# A nanobody meets a DNA repair methyltransferase

The target is methylated-DNA--[protein]-cysteine S-methyltransferase from Pseudomonadota.

Target sequence: MTARRSAHRIEENPAIQAIWDVVAQIPAGTVSTYGDVARAAGLPGRARQAGYALKHTPDGLHLPWHRVVGAGGKIVFPPGSSAFREQARRLRAEGVKVENGRVPRSALRLERLRGD

Starting nanobody, numbered sequentially along the chain: EVQLLESGGGLVQAGDSLRLSCAASGRTSSIKVTGWFRQAPGKEREFVAAIFFLFGNTYYADSVKGRFTISRDNAKNTVYLQMNSLKPEDTAIYYCAAGESNNIRKGRIESKYDYWGQGTQVTVSS

The predicted pose of the binder on its target:
Amino acid sequence: MTARRSAHRIEENPAIQAIWDVVAQIPAGTVSTYGDVARAAGLPGRARQAGYALKHTPDGLHLPWHRVVGAGGKIVFPPGSSAFREQARRLRAEGVKVENGRVPRSALRLERLRGD
Amino acid sequence: EVQLLESGGGLVQAGDSLRLSCAASGRTSSIKVTGWFRQAPGKEREFVAAIFFLFGNTYYADSVKGRFTISRDNAKNTVYLQMNSLKPEDTAIYYCAAGESNNIRKGRIESKYDYWGQGTQVTVSS
């Protein structure tokens, strides 16, 4: 039996790991945008890379992916899709309102890493 | 480039409280996490607690949960370990350590901490 090389490589990617580390820290009942996650991970302007990292999270990692939303609090999955419903369900279980595919600004948590 | 100075250790009796301080100086803006580790005589150094600065998340070893609280005073660049209900088995040299990584999955791992203090002795007598 041999370990799969591709799974090992993705866990070694520093940018992917940095994104995972930021997402893992988002408190229950709050959300952060893909852009803010990327910035906090040291990757300003790379919101798409944050989306990629969450799409490729290993099953056993159990990241709170549902706490990551698009600009303005938008759930980015198509309305009516299973992913949309699951994200909304998890957010509501944590006390976050989800209306018209958006979460309120009061749930957005914007943190900046000091880089001086 | 970052210096850590622990203080607050001493000799106390079981049931007492102590507060340890870890003051950071130098290029402190690079620090993302501060942790406490301890080493009892004849034992390996073990993780006690950590605080990650991004959202203020805290983590504790099972042996200290409910008794110890880690906190941060951003204005003073100081992290505290409040130790309540101390037991003889808490006797150890306590080290603070600081890291530049937000990797919370490895916050218990010594090699992920870049800077270390000299340690402060805590002795809890029966």
């Amino acid at each position: 039996m041999t370990a799969r090389r591709s799974a090992h490589r993705i866990e070694e990617n520093p940018a992917i790991q940095a994104i995972w580390d930021v997402v893992a820290q988002i408190p229950a009942g709050t959300v952060s945008t893909y852009g803010d996650v990327a910035r906090a991970a040291g990757l300003p302007g790379r919101a798409r890379q944050a989306g990629y990292a969450l799409k490729h999270t290993p099953d056993g990692l159990h990241l709170p992916w549902h706490r990551v939303v698009g600009a303005g609090g938008k759930i980015v999955f198509p309305p009516g899709s299973s992913a949309f419903r699951e994200q909304a369900r998890r957010l509501r279980a944590e006390g976050v309102k989800v209306e018209n595919g958006r979460v309120p600004r009061s749930a957005l948590r914007l943190e900046r890493l000091r880089g001086d | 480039e970052v210096q850590l100075l622990e203080s607050g250790g001493g000799l106390v009796q079981a049931g007492d409280s102590l507060r340890l301080s870890c003051a950071a100086s130098g290029r402190t803006s690079s620090i993302k996490v501060t942790g406490w580790f301890r080493q009892a005589p004849g034992k390996e150094r073990e993780f006690v607690a950590a605080i990650f600065f991004l959202f203020g998340n805290t983590y504790y070893a099972d042996s200290v949960k409910g008794r110890f609280t880690i906190s941060r005073d951003n204005a003073k660049n100081t992290v505290y370990l409040q130790m309540n209900s101390l037991k003889p088995e808490d006797t150890a040299i306590y080290y603070c350590a600081a890291g530049e990584s937000n990797n919370i999955r490895k916050g218990r791992i010594e090699s992920k901490y870049d800077y270390w203090g000299q340690g402060t002795q805590v002795t809890v007598s029966s």

Every structure and binding outcome here is a prediction from modeled complexes, with nothing measured.

## The loops facing the target's D21 and Q25

The binder's N103, in CDR3, rests against the target's helical D21 and hydrogen-bonds to it through its backbone. Is binding enhanced by N103S? Yes, the prediction improves, and this variant becomes the parent sequence. Serine bonds to D21 with its side chain, while the binder's N102 gains a hydrogen bond to the backbone of target A40. A short hydroxyl-bearing residue probably fits neatly beside the carboxylate.

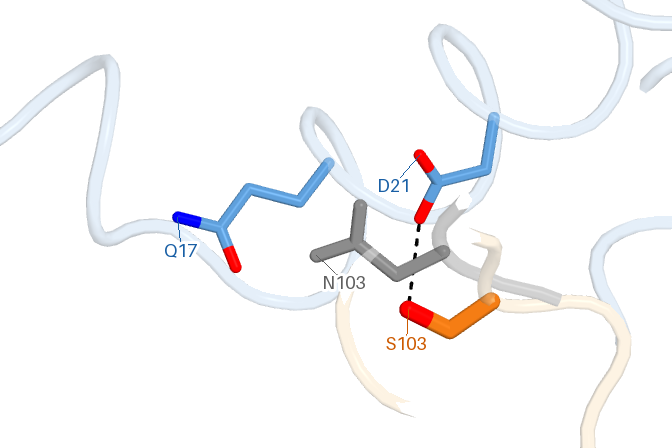
N103S near the target's Q17 and D21, with the old side chain gray, the new one orange and target residues blue. These views use one predicted model apiece and draw its polar contacts as dashes; the text goes by what most predictions agree on, which may be fewer bonds.

In CDR2, the binder's F55 lies against target Q25, I26, P27, R109 and L110, while its Y59 makes no lasting contact. Would F55K with Y59Q be worth keeping? No, predicted binding declines sharply, and no reliable pose emerges. Trading a well-surrounded ring for a flexible, charged chain is the likelier cause, though both positions change.

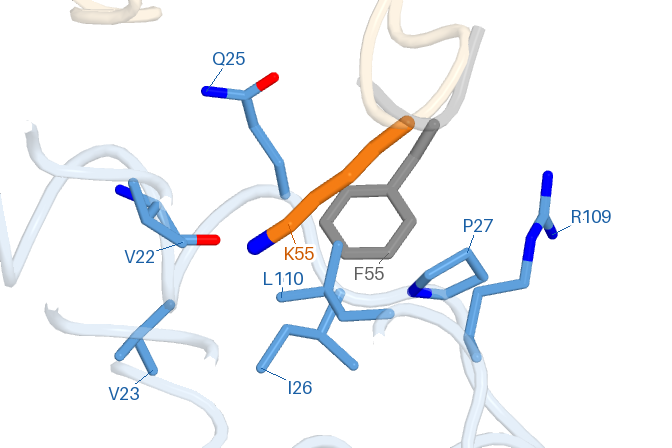
F55K overlaid on the parent pose, near target Q25, I26, P27, R109 and L110.

The binder's F52, also in CDR2, touches target Q25, and its S103 bonds to D21. Gain, loss or no change from F52V with S103Y? A predicted loss, with the binder's placement uncertain. Valine may fall short of Q25, or tyrosine may crowd D21; the pair cannot tell us which.

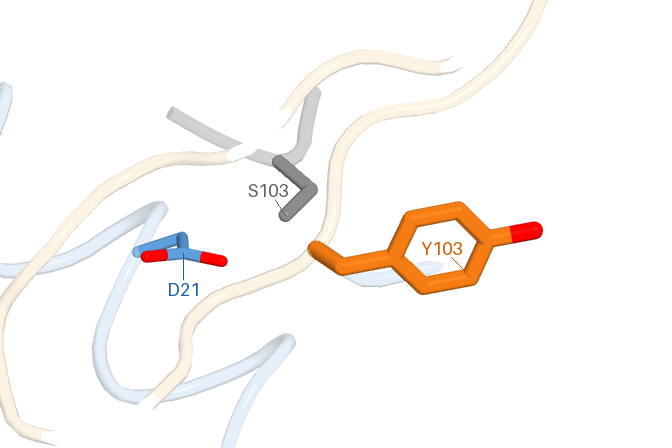
S103Y overlaid on the parent pose, beside target D21.

The binder's N57 leans on target Q25. Its N102 bonds to Q25 through its own backbone and also reaches the backbone of A40. True or false: N57D with N102T would favor binding. False; the model strongly disfavors it and finds no dependable pose. A new negative charge and a branched side chain both arrive near Q25, and either could be responsible.

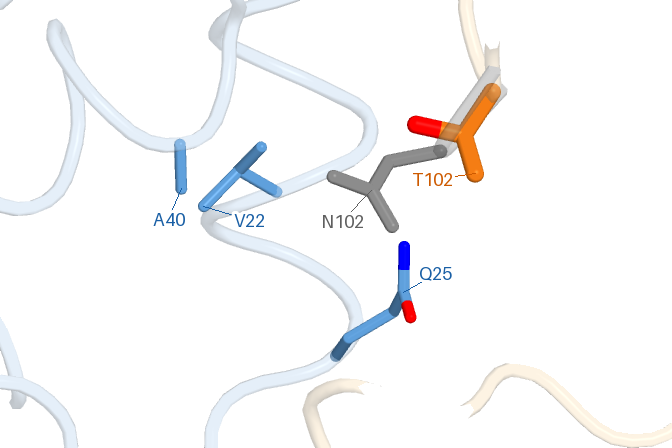
N102T overlaid on the parent pose, with target V22, Q25 and A40.

## Around the target's V22, A40 and Q25

The binder's L54, in CDR2, nestles against target V22, A40 and L110, while its Y59 has no steady partner. Which direction does binding move with L54I and Y59L? Nowhere; the prediction stays about flat, and the parent sequence stands. Isoleucine touches the same residues and L59 remains uninvolved, suggesting this hydrophobic patch accepts either leucine or its isomer.

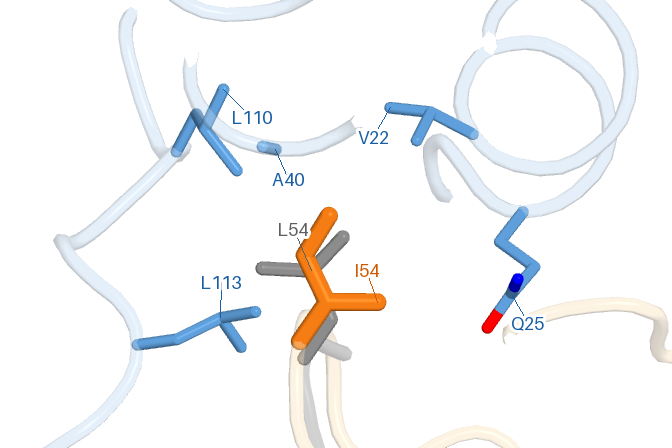
L54I among target V22, Q25, A40, L110 and L113.

The binder's F52 sits against target Q25, and its S103 bonds to D21. Is binding enhanced by F52Y with S103A? No, it is predicted to be essentially unaltered. Tyrosine keeps the Q25 contact, while alanine only grazes D21. The binder's N57 gains a bond to the Q25 backbone as N102 loses its bond to A40. These changes may offset one another, but serine's hydrogen bond looks dispensable.

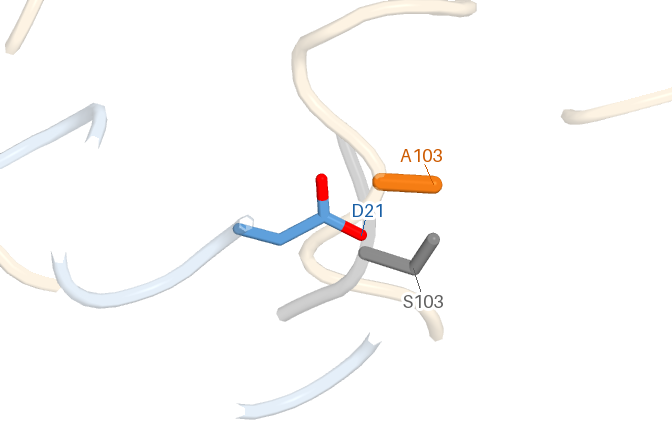
S103A beside target D21.

The binder's N102 hydrogen-bonds to both Q25 and A40 on the target. Would N102L alone be worth adopting? No, computed binding declines, and the pose becomes uncertain. Leucine is close to asparagine in size but lacks its polar amide, which may help hold CDR3 in place.

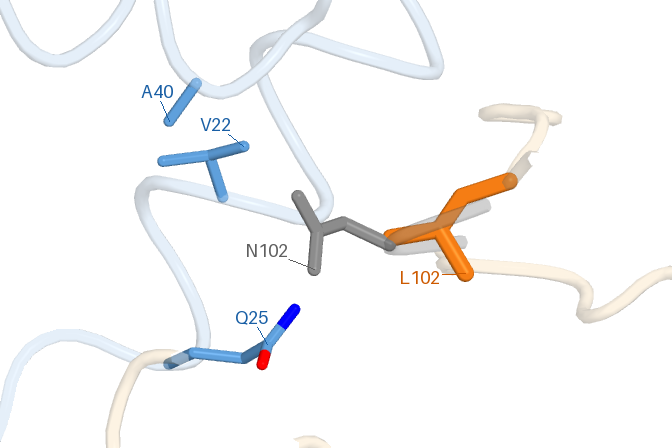
N102L overlaid on the parent pose, near target V22, Q25 and A40.

The binder's F55 spans the target's Q25–P27 stretch and its helical R109 and L110. Gain, loss or no change from F55E? A large predicted loss, without a trustworthy pose. Glutamate might seem a natural partner for R109, but that opportunity apparently cannot repay the loss of broad ring packing.

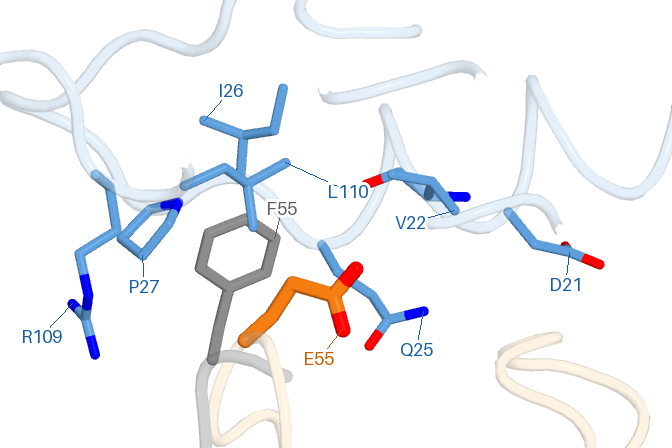
F55E overlaid on the parent pose, with target Q25, I26, P27, R109 and L110.

In CDR3, the binder's I104 touches target Q25, and its R105 only brushes Q17 and D21. True or false: I104P with R105K would favor binding. False; predicted binding is about the same. Proline contacts both D21 and Q25, while lysine finds no regular partner. Again N57 gains the Q25 backbone bond and N102 lets go of A40. This end of the loop seems fairly tolerant.

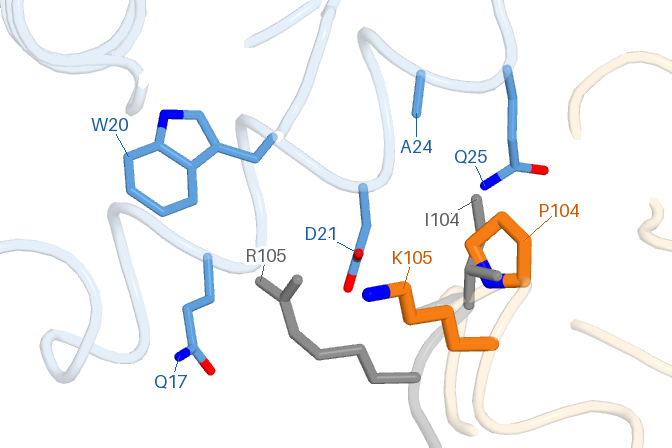
I104P and R105K near target Q17, D21, A24 and Q25.

## CDR2 and the patch around the target's P27

The binder's L54 meets target V22, A40 and L110, next to F55 on Q25–P27, R109 and L110. Which direction does binding move with L54I and F55D? Steeply downward in the model, which cannot place the binder with confidence. Since L54I was tolerated in an earlier pair, the short, charged aspartate is the main suspect.

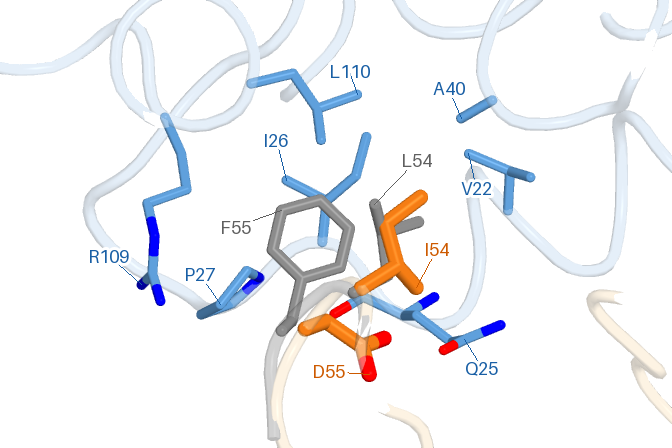
L54I and F55D overlaid on the parent pose, near target V22, P27, A40, R109 and L110.

The binder's F55 covers that same patch around target P27. Is binding enhanced by F55V, which keeps the position nonpolar? No, predicted binding is greatly diminished, and no convincing pose forms. Hydrophobicity alone seems insufficient: valine probably lacks the reach and flat face to span the site.

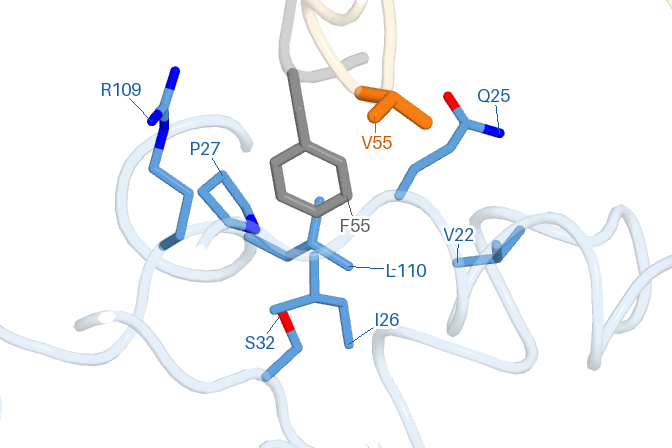
F55V overlaid on the parent pose, with target Q25, I26, P27, R109 and L110.

The binder's L54 still contacts target V22, A40 and L110, and F55 its neighboring patch. Would L54V with F55Y be worth keeping? Yes, predicted binding improves greatly, and both enter the parent sequence. Tyrosine retains the ring's contacts, adds a side-chain hydrogen bond to target S32 and bonds to R109 through its backbone. Valine touches only A40. Elsewhere, the binder's N57 bonds to the Q25 backbone and S103 loses its D21 bond. Tyrosine's added polar anchoring is an appealing explanation, although valine's share is not separated out.

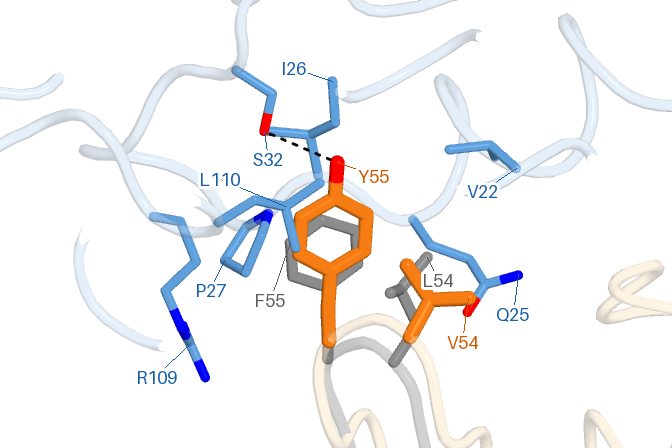
L54V and F55Y among target V22, Q25, I26, P27, S32, R109 and L110.

## Along the target's Q17–Q25 helix

The binder's F52 rests on target Q25, while S101 in CDR3 just skims D21. Gain, loss or no change from F52H with S101N? A heavy predicted loss, leaving the pose unresolved. Histidine's smaller, more polar ring may cover Q25 poorly, though asparagine could also disturb CDR3.

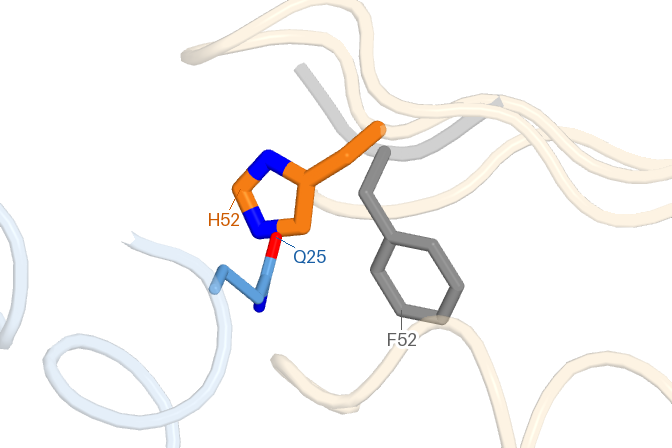
F52H overlaid on the parent pose, beside target Q25.

The binder's S103 now makes only glancing contact with target D21. True or false: S103R would favor binding. False; it is predicted to weaken it. Yet arginine forms a salt bridge with D21 and a hydrogen bond to target Q17. The binder's R105 also pairs with D21 and N57 settles against Q25, while F52 loses its Q25 contact. Perhaps the long side chain shifts the loops at a cost the charge pairs cannot cover.

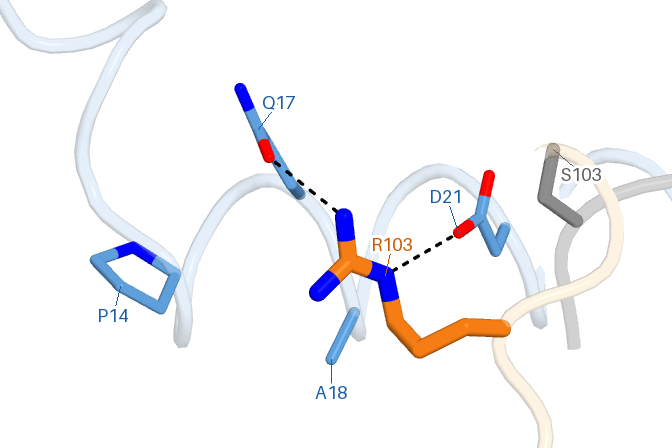
S103R with target P14, Q17, A18 and D21.

The binder's I104 lies against target Q25, and G107, further along CDR3, has no stable contact. Which direction does binding move with I104T and G107L? Upward in the prediction, so both join the parent sequence. Threonine keeps the Q25 contact, leucine stays off the target, and the binder's Y55 now also touches V22. These contacts do not clearly explain the gain; replacing glycine might steady the loop.

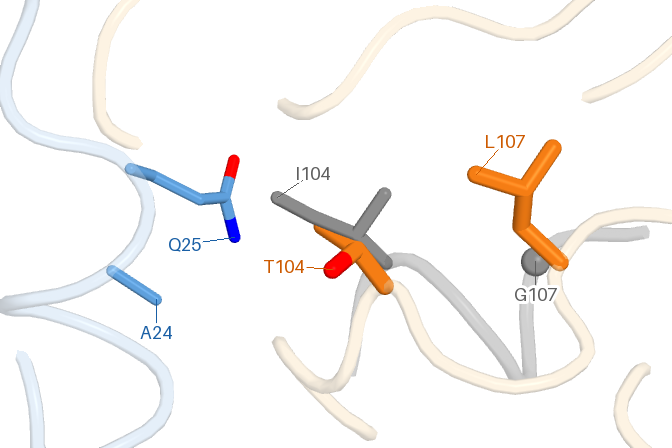
I104T and G107L, with target A24 and Q25.

The binder's N102 now holds target Q25 through its backbone, without the earlier A40 bond. Is binding enhanced by N102V? No, it is sharply diminished in the model. Valine makes no sustained contact, and the binder's T104 picks up packing and hydrogen bonds with D21. Asparagine may therefore matter for a loop shape that presents the backbone to Q25, something a branched, nonpolar residue could disrupt.

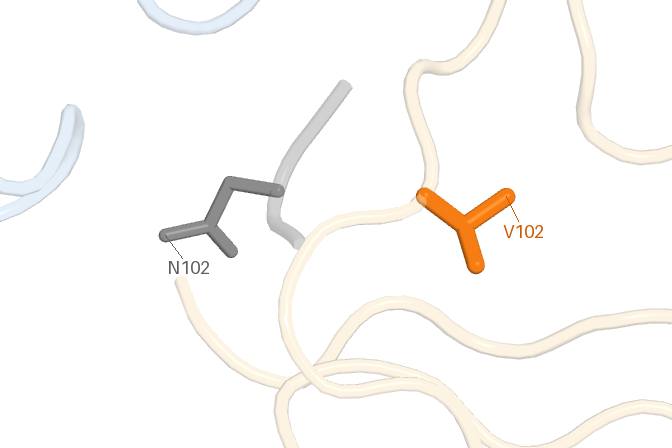
N102V with the parent binder overlaid on the new pose, and no target residue close enough to draw.

The binder's Y55 contacts target V22, Q25–P27, R109 and L110, with hydrogen bonds to S32 and R109, while N102 bonds to Q25. Would Y55M with N102Y be worth adopting? No, expected binding falls a long way, with no credible pose. Losing the ring and losing the asparagine could each account for it.

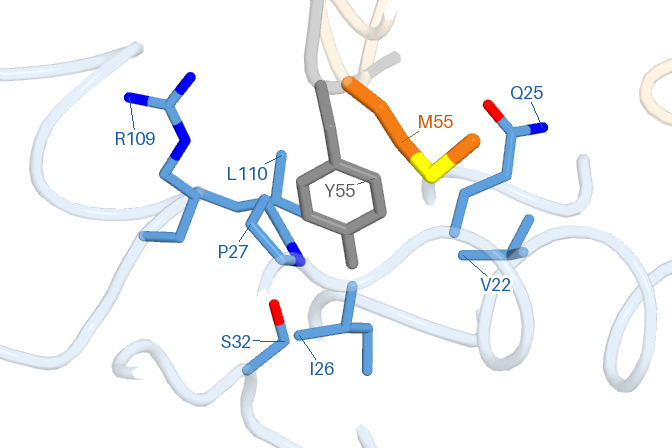
Y55M overlaid on the parent pose, near target V22, Q25, P27, S32, R109 and L110.

## What this surface asks of a binder

The best design carries L54V, F55Y, N103S, I104T and G107L. Its modeled interface is confident, and its predicted binding is far better than the starting nanobody's.

Final sequence: EVQLLESGGGLVQAGDSLRLSCAASGRTSSIKVTGWFRQAPGKEREFVAAIFFVYGNTYYADSVKGRFTISRDNAKNTVYLQMNSLKPEDTAIYYCAAGESNSTRKLRIESKYDYWGQGTQVTVSS

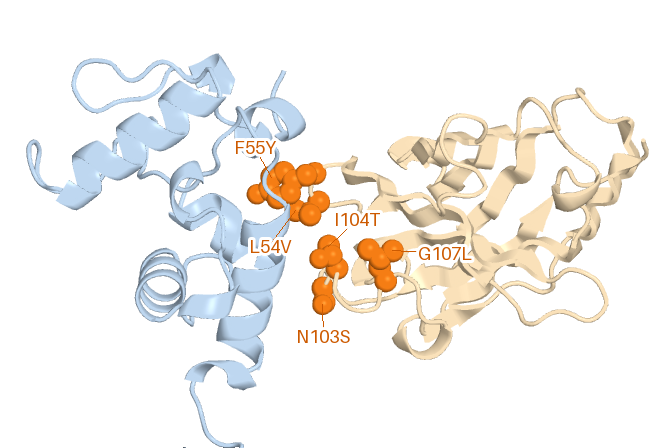
The final complex, with the target pale blue, the binder pale orange and side chains changed from the start as orange spheres.

The predictions favor an aromatic ring at binder position 55, lying across the target's V22, Q25–P27, R109 and L110. The best version has tyrosine, which also reaches S32, beside a compact valine at 54.

They also favor surrounding the target's Q25. The binder's F52 and T104 press against it, N57 bonds to its backbone, and N102 contributes a backbone bond of its own. Asparagine is the preferred residue at 102, as every variant replacing it fares worse. Phenylalanine or tyrosine appears to suit 52, and a small residue suits 103, though the evidence at 52 comes only from paired substitutions. Leucine at 107 accompanies T104 without touching the target.

The models argue against charged or nonaromatic residues at 55, hydrophobic replacements at 102, and bulk at 103, even when it brings a salt bridge to the target's D21.